Changing a nanobody against an archaeal DUF424 protein

The target was a DUF424 family protein from a Thermoplasmata archaeon: MAAADGIVMRVHRVRAEIVVAACDAELVGRELPIGPGHATKVSPQFYGERQVSLEEFLWALEQATSANLLGPRVLRAAEEAGYVGAGGSGTLGGVPHAMIFSMSH

The starting nanobody, numbered sequentially along its chain, was: DVQLQASGGGSVQAGGSLRLSCVASQNISTFLILGWYRQVPGSQRERVALIGIDEIDYAGSVEGRFTISRDNAKNSIYLQMNNLKPEDSAVYYCRAIGSKPYWGQGTQVTVSS

Backbone model:
């Protein structure tokens, strides 16, 4: 199996919430600056370690109540599928990042 | 949009304790990192404590005395502050770290000698 899609993902379920956390696979474990003299790790416990296909990622987004997406690859995929609109993204430590809330049918 | 509401501040004598709460208007399990900052007039806001999924970070001046916690089911984070000192007096702000700056309104903590 090739790492053709390069997406890692984890689904977090808390009460009625379904949170899709996904990022470009090469980002997992990296340190991102989040303030003067401080950085945080792109946690595999949050974004996952299991690579998924683009199809599985998009299916998960369809089921999600919210999402946290990190990296140009996952952001482009979500934008092209209509989950992220104009002004819906920014950066985290210089990396494209989007937070999506209240996703539903 | 995300709104954060901090509460639990007040006046206490040195050696006392306070517990701060911050409630989010959105599902906080969506955020990788949340935390507390504080500011005295004339200074920049300084990091007090950050909580991620599998890591917690404290400023050296509060380590061992403050405990941050996160309750995703209640959309809240907390800061238990023990053995308070006059230098802990500040406005405390909660923050959700993401693609936009998400800051709460502050809650004043005043510690008298």
């Amino acid at each position: 199996m090739a790492a053709a899609d390069g997406i890692v993902m984890r689904v977090h379920r808390v009460r009625a919430e379904i949170v899709v956390a996904a990022c470009d696979a090469e980002l997992v474990g990296r340190e991102l600056p989040i303030g003067p003299g401080h950085a945080t790790k792109v946690s595999p416990q949050f974004y996952g370690e299991r690579q998924v296909s683009l199809e599985e990622f998009l299916w998960a987004l369809e089921q999600a109540t919210s999402a946290n997406l990190l990296g140009p690859r996952v952001l482009r995929a979500a934008e092209e599928a209509g989950y992220v609109g104009a002004g819906g993204s920014g950066t985290l430590g210089g990396v494209p990042h989007a937070m999506i809330f209240s996703m539903s049918h | 949009d995300v709104q954060l509401q901090a509460s639990g501040g007040g006046s206490v004598q040195a050696g006392g304790s306070l517990r701060l709460s911050c409630v989010a208007s959105q599902n906080i399990s969506t955020f990788l990192i949340l935390g507390w900052y504080r500011q005295v007039p004339g200074s920049q806001r300084e990091r007090v404590a950050l909580i991620g999924i599998d890591e917690i970070d404290y400023a050296g001046s509060v380590e061992g005395r403050f405990t941050i916690s996160r309750d995703n089911a209640k959309n809240s984070i907390y800061l238990q502050m023990n053995n308070l000192k006059p230098e802990d007096s500040a406005v405390y702000y909660c923050r959700a770290i993401g693609s936009k700056p998400y800051w709460g309104q502050g809650t004043q903590v005043t510690v008298s000698s």

All structures and binding outcomes described here were predicted computationally, not measured.

The first mutant carried K100P, which according to the prediction made the binder far worse at holding the target. The binder's Lys100, in CDR3, had no stable contact with the target, yet with proline there the complex could not be modelled reliably. Proline restricts the backbone, but the contacts alone did not explain the loss.

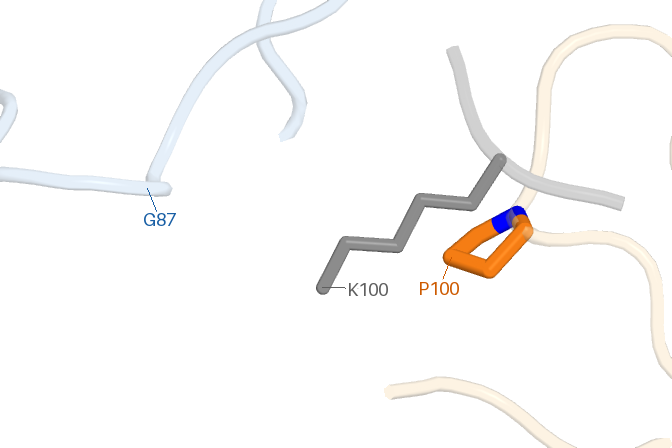
K100P overlaid on the earlier pose near target Gly87, with the old side chain gray, the new one orange and target residues blue. In every panel, a dashed line is a polar contact in that particular model; only those that persist from model to model count as bonds in the text.

Against the best design so far, still the original, a mutant with N27R, I53M, G98I and S99T lost heavily on predicted affinity. The binder's Asn27 had rested against target Glu17, and Ile53 against Gln45 and Phe46. In CDR3, Gly98 had only grazed the target, while Ser99 had made a backbone hydrogen bond to its His97. The mutant had no convincing placement, and no single change could be blamed.

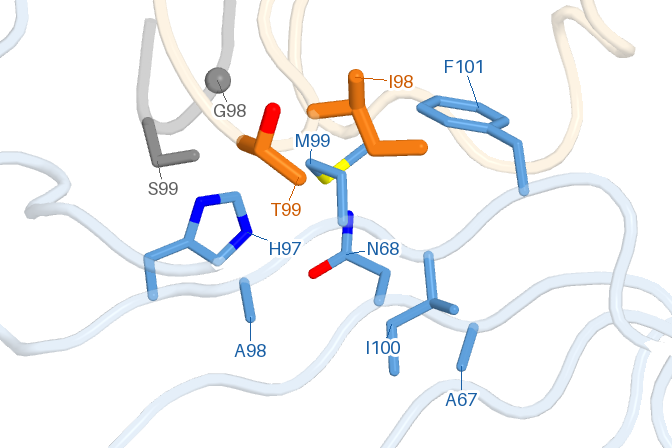
S99T and G98I overlaid on the earlier pose, with target residues including His97, Ala98 and Met99.

Following S29D, F31L, D54E and G98L, predicted binding was sharply reduced. The binder's Ser29 and Gly98 had been marginal contacts, but Phe31 had packed against target Met99 and Phe101, and Asp54 had hydrogen-bonded to Ser43. An aromatic ring was removed and three other residues grew, with no trustworthy structure to show which mattered.

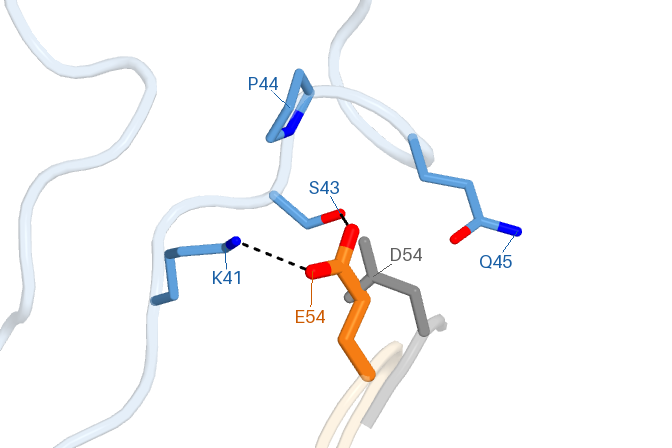
D54E with target Lys41, Ser43, Pro44 and Gln45.

N27D alone was predicted to leave the binder much less able to hold the target, and its position became uncertain. Asn27, in CDR1, had lain against target Glu17. Aspartate has nearly the same shape as asparagine but is negatively charged, so repulsion from the glutamate was a plausible cause.

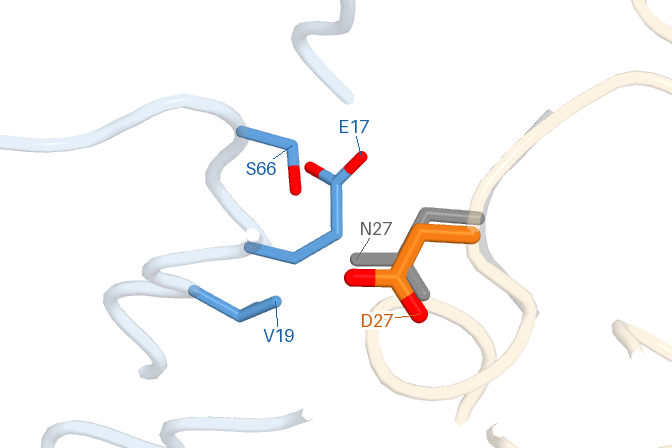
N27D overlaid on the earlier pose near target Glu17, Val19 and Ser66.

A mutant combining D54E, D57E, G98N and K100N fell far behind the best design so far on computed affinity. In the binder's CDR2, Asp54 had bonded to target Ser43 and Asp57 had leaned on His38, while the two CDR3 residues had made little or no contact. Glutamate keeps aspartate's charge but reaches farther, which can spoil a short polar contact. With four changes and no dependable structure, that remained a guess.

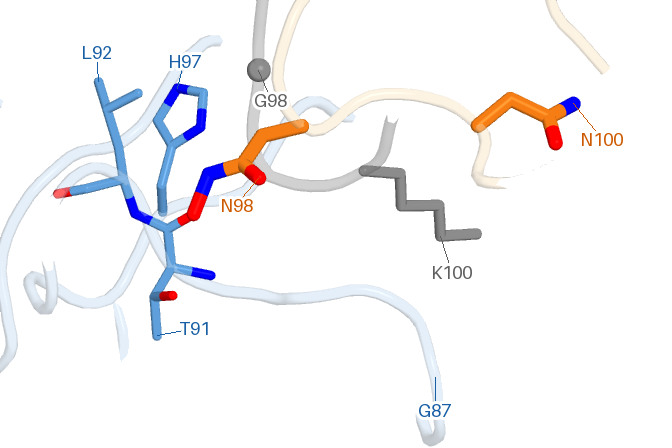
G98N and K100N with target Gly87, Thr91, Leu92 and His97.

With S29T, F31W, D54K and E55F, modelled binding dropped steeply, and the nanobody docked differently. The binder's Asp54 and Glu55 had hydrogen-bonded to target Ser43 and Thr40. Now its Phe55 lay against the target's Glu55, Glu56 and Trp59, its Lys54 just brushed that same Glu55, and Thr29 and Trp31 had no lasting contact. The new aromatic packing apparently did not make up for the interface left behind.

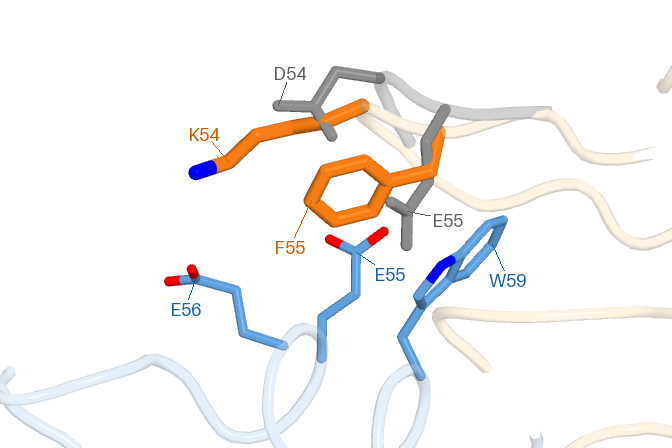
E55F and D54K with target Glu55, Glu56 and Trp59, the old binder overlaid on the new pose.

According to the prediction, T30S, I33A, S99D and P101V together greatly weakened the binder's hold and left its placement unresolved. Thr30, in CDR1, had been a hub, touching target Val19, Ala67, Met99 and Phe101 and hydrogen-bonding to Ser66 and the backbone of Asn68. The binder's Ile33 had touched target Thr40 and its Ser99 had met Gly90 and His97, while its Pro101 had no regular partner. Trimming the two CDR1 side chains may have cost packing, though neither change was isolated.

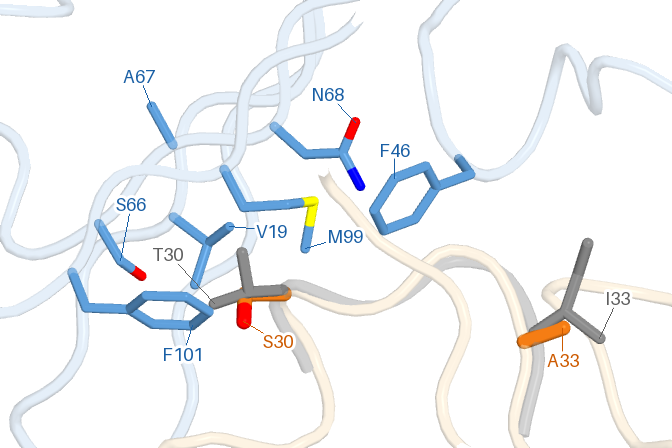
T30S and I33A overlaid on the earlier pose, with target residues including Val19, Ser66, Asn68 and Met99.

Against the best design so far, F31L by itself lost by a wide margin on predicted affinity and gave no credible complex. Leucine is still hydrophobic, but it lacks the flat ring that the binder's Phe31 had set against target Met99 and Phe101. Methionine and phenylalanine both pack well with aromatic rings, so this patch seemed to need more than just a greasy side chain.

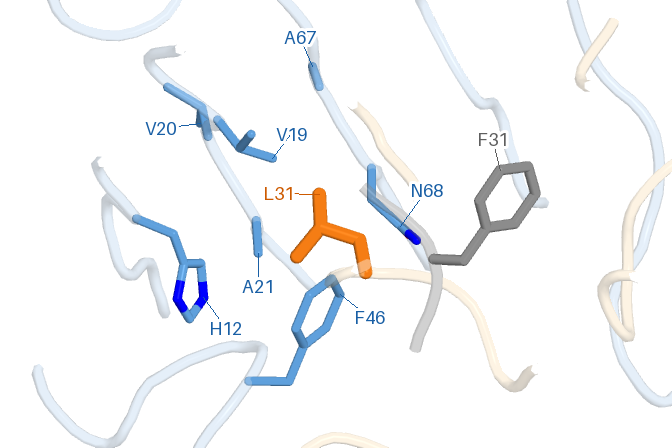
F31L overlaid on the earlier pose, with target residues including Val19, Phe46 and Asn68.

Following T30S, D57N, S99R and K100R, computed binding was much reduced, and the nanobody took up a different pose. Its residue 30 lost the whole network around target Ser66 and Asn68. Its residue 57 left His38 for Trp59 and a hydrogen bond to Gln63. Its Arg99, away from His97, formed a salt bridge with target Glu80, which Arg100 also grazed. These attractive new contacts seemed a poor trade for the old ones.

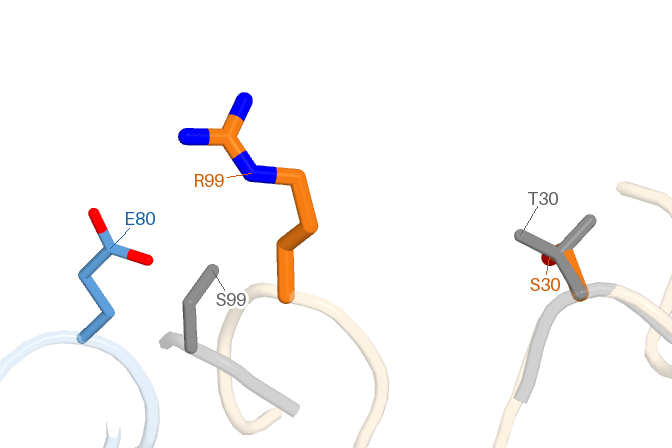
T30S and S99R with target Glu80, the old binder overlaid on the new pose.

The prediction for K100L was a far poorer grip on the target, with no settled docking position. Like proline, leucine removed the positive charge of the binder's Lys100. The charge or the behavior of the loop may have mattered, but since the lysine had no steady partner, the contacts gave no answer.

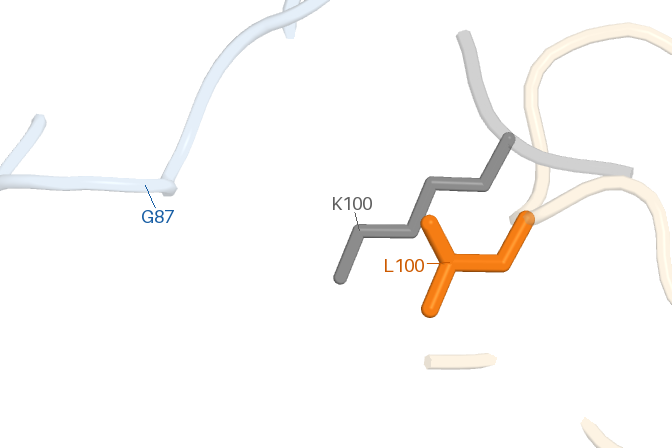
K100L overlaid on the earlier pose near target Gly87.

The mutant with T30I, L50I, D57Y and G98D trailed the best design so far badly on modelled affinity. Isoleucine lacks the hydroxyl that suited the binder's Thr30 to its place beside target Ser66. The binder's Leu50 and Asp57 had both touched target His38, and Gly98 had skimmed Thr91, Leu92 and His97. No reliable structure emerged to separate these effects.

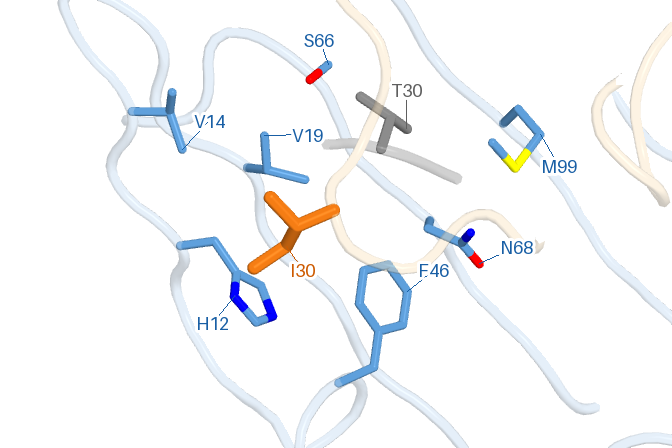
T30I overlaid on the earlier pose, with target residues including Val19, Ser66, Asn68 and Met99.

After F31W alone, predicted binding fell sharply, and the binder could not be placed with any certainty. Tryptophan kept an aromatic ring at the CDR1 position facing target Met99 and Phe101, but a bulkier one. Together with the leucine result, this suggested a site closely fitted to phenylalanine's size and shape.

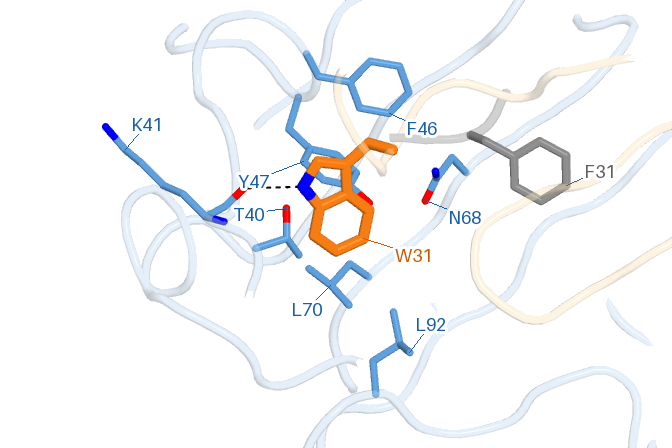
F31W with target residues including Phe46, Tyr47, Asn68 and Leu70.

According to the prediction, S99R on its own made the binder much worse at holding the target, with no clear pose. The binder's small Ser99 had sat against target Gly90 and His97, hydrogen-bonding to the latter through the backbone. Such a bond needs the two chains close together, and a long, charged arginine may have been hard to accommodate there.

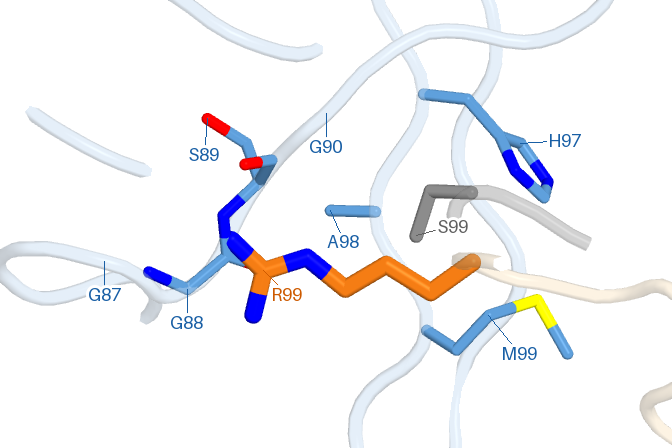
S99R overlaid on the earlier pose, with target residues including Gly90, His97 and Met99.

Against the best design so far, the I33Y mutant lost a great deal of predicted affinity and had no well-defined complex. The binder's Ile33, at the end of CDR1, had made a modest contact with target Thr40. A tyrosine ring probably needed more room than this spot offered.

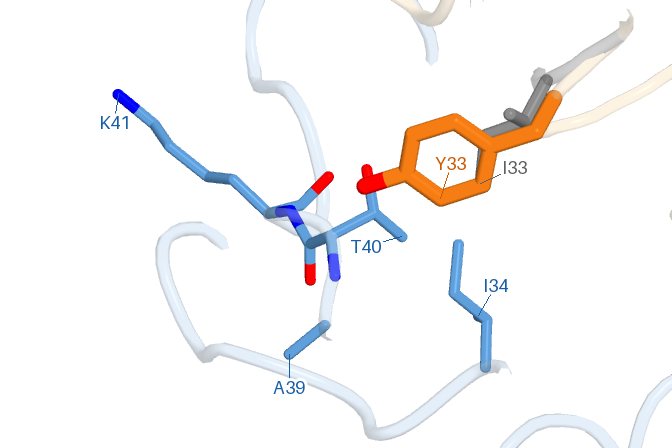
I33Y overlaid on the earlier pose near target Ile34, Ala39, Thr40 and Lys41.

Following I33V, predicted binding was enhanced. The binder's Val33 packed against target Thr40 just as isoleucine had, so no new partner explained the gain. Valine keeps the branched shape with one carbon fewer, and an easier fit in a tight space would also account for the tyrosine result. This mutant became the best design so far, and I33V was carried forward.

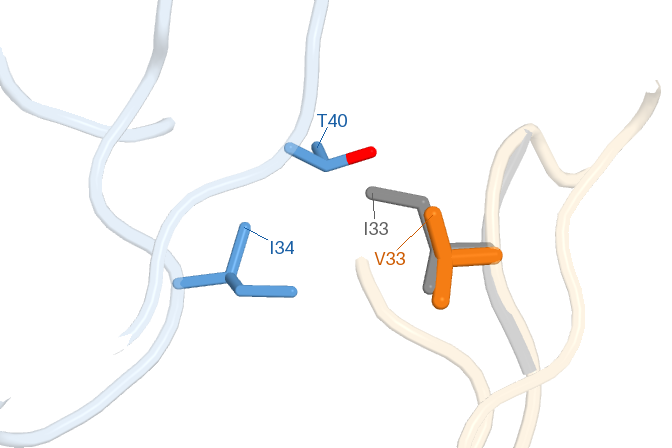
I33V with target Ile34 and Thr40.

Adding Q26Y, D54L, I97V and S99N made the binder better at holding the target, according to the prediction. In CDR1, Gln26 had simply touched target Phe101. Tyr26 kept that contact, packed against Ser66, and hydrogen-bonded to Glu17 and the backbone of Thr65 and Ser102. A ring tipped with a hydroxyl seemed well suited to this mix of aromatic and polar partners.

In the same mutant, the binder's Leu54 traded aspartate's hydrogen bond to target Ser43 for packing against Gln45, and Val97 kept isoleucine's contact with target Ile34. The binder's Asn99 retained the backbone bond to target His97 and now lay along His97, Ala98 and Met99. Elsewhere, framework Tyr37 gained contact with target His38, while Thr30 lost some packing against Ser66 and Ala67. No one change could take the credit, and all four were kept in the new best design so far.

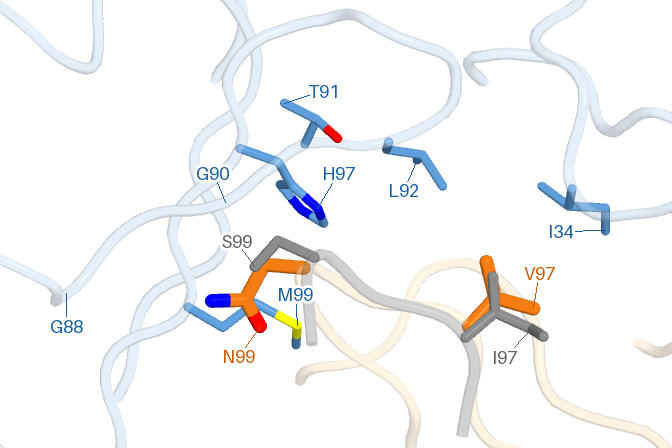
S99N and I97V with target residues including Ile34, His97 and Met99.

Against that design, a mutant with F31I, V33I, I53V and N99P lost heavily on computed affinity and could not be docked convincingly. It removed the binder's ring beside target Met99 and Phe101, undid the valine at Thr40, and shortened the side chain on Gln45 and Phe46. It also put proline, which has no backbone NH, where the binder had bonded to target His97. Any of these could have contributed.

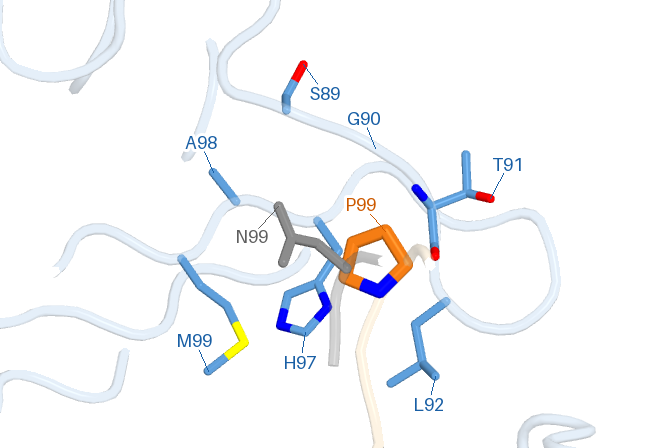
N99P overlaid on the earlier pose, with target residues including His97, Ala98 and Met99.

With V97R, predicted binding was greatly reduced, and the binder's position was again uncertain. Valine, like isoleucine before it, had given this CDR3 position a compact hydrophobic contact with target Ile34. Long, charged arginine was probably a poor match for that nonpolar partner.

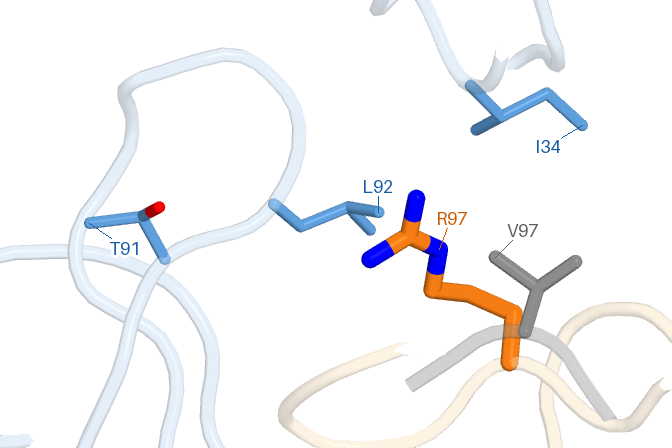
V97R overlaid on the earlier pose near target Ile34, Thr91 and Leu92.

The best design overall carried Q26Y, I33V, D54L, I97V and S99N. It had a confidently modelled interface and was predicted to bind far better than the starting nanobody: DVQLQASGGGSVQAGGSLRLSCVASYNISTFLVLGWYRQVPGSQRERVALIGILEIDYAGSVEGRFTISRDNAKNSIYLQMNNLKPEDSAVYYCRAVGNKPYWGQGTQVTVSS

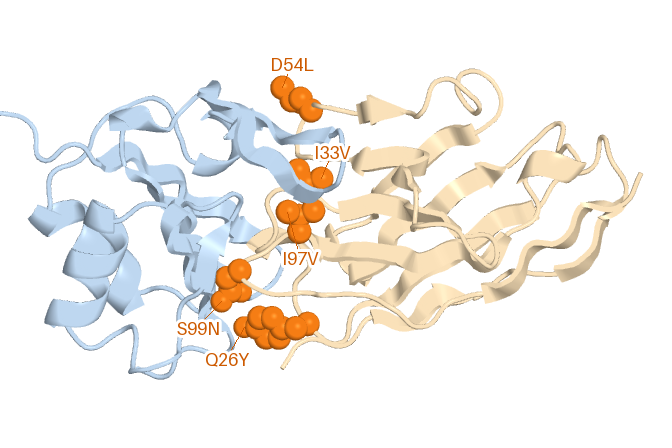
The whole final complex, with the target pale blue, the binder pale orange and side chains that differ from the start as orange spheres.

The predictions favored an interface centered on CDR1 and the target's Met99 and Phe101. That meant phenylalanine at binder position 31, threonine at 30 bonding to target Ser66 and Asn68, and neutral asparagine at 27 beside Glu17. They also favored compact, branched side chains, with valine at 33 against target Thr40 and valine or isoleucine at 97 against Ile34. Tyr26, Leu54 and Asn99 fitted well, though their support came only as a group with Val97.

Around that core, the binder's Leu32 and Ile53 covered target Phe46, its Glu55 now hydrogen-bonded to Ser43, and its framework Tyr37 and Arg47 met His38. A modest polar residue at binder position 99 preserved the backbone bond to target His97. The predictions argued against a negative charge at 27, leucine or tryptophan at 31, a large ring at 33, and arginine at 97 or 99. They also favored leaving the binder's Lys100 alone, even though it had no steady contact with the target.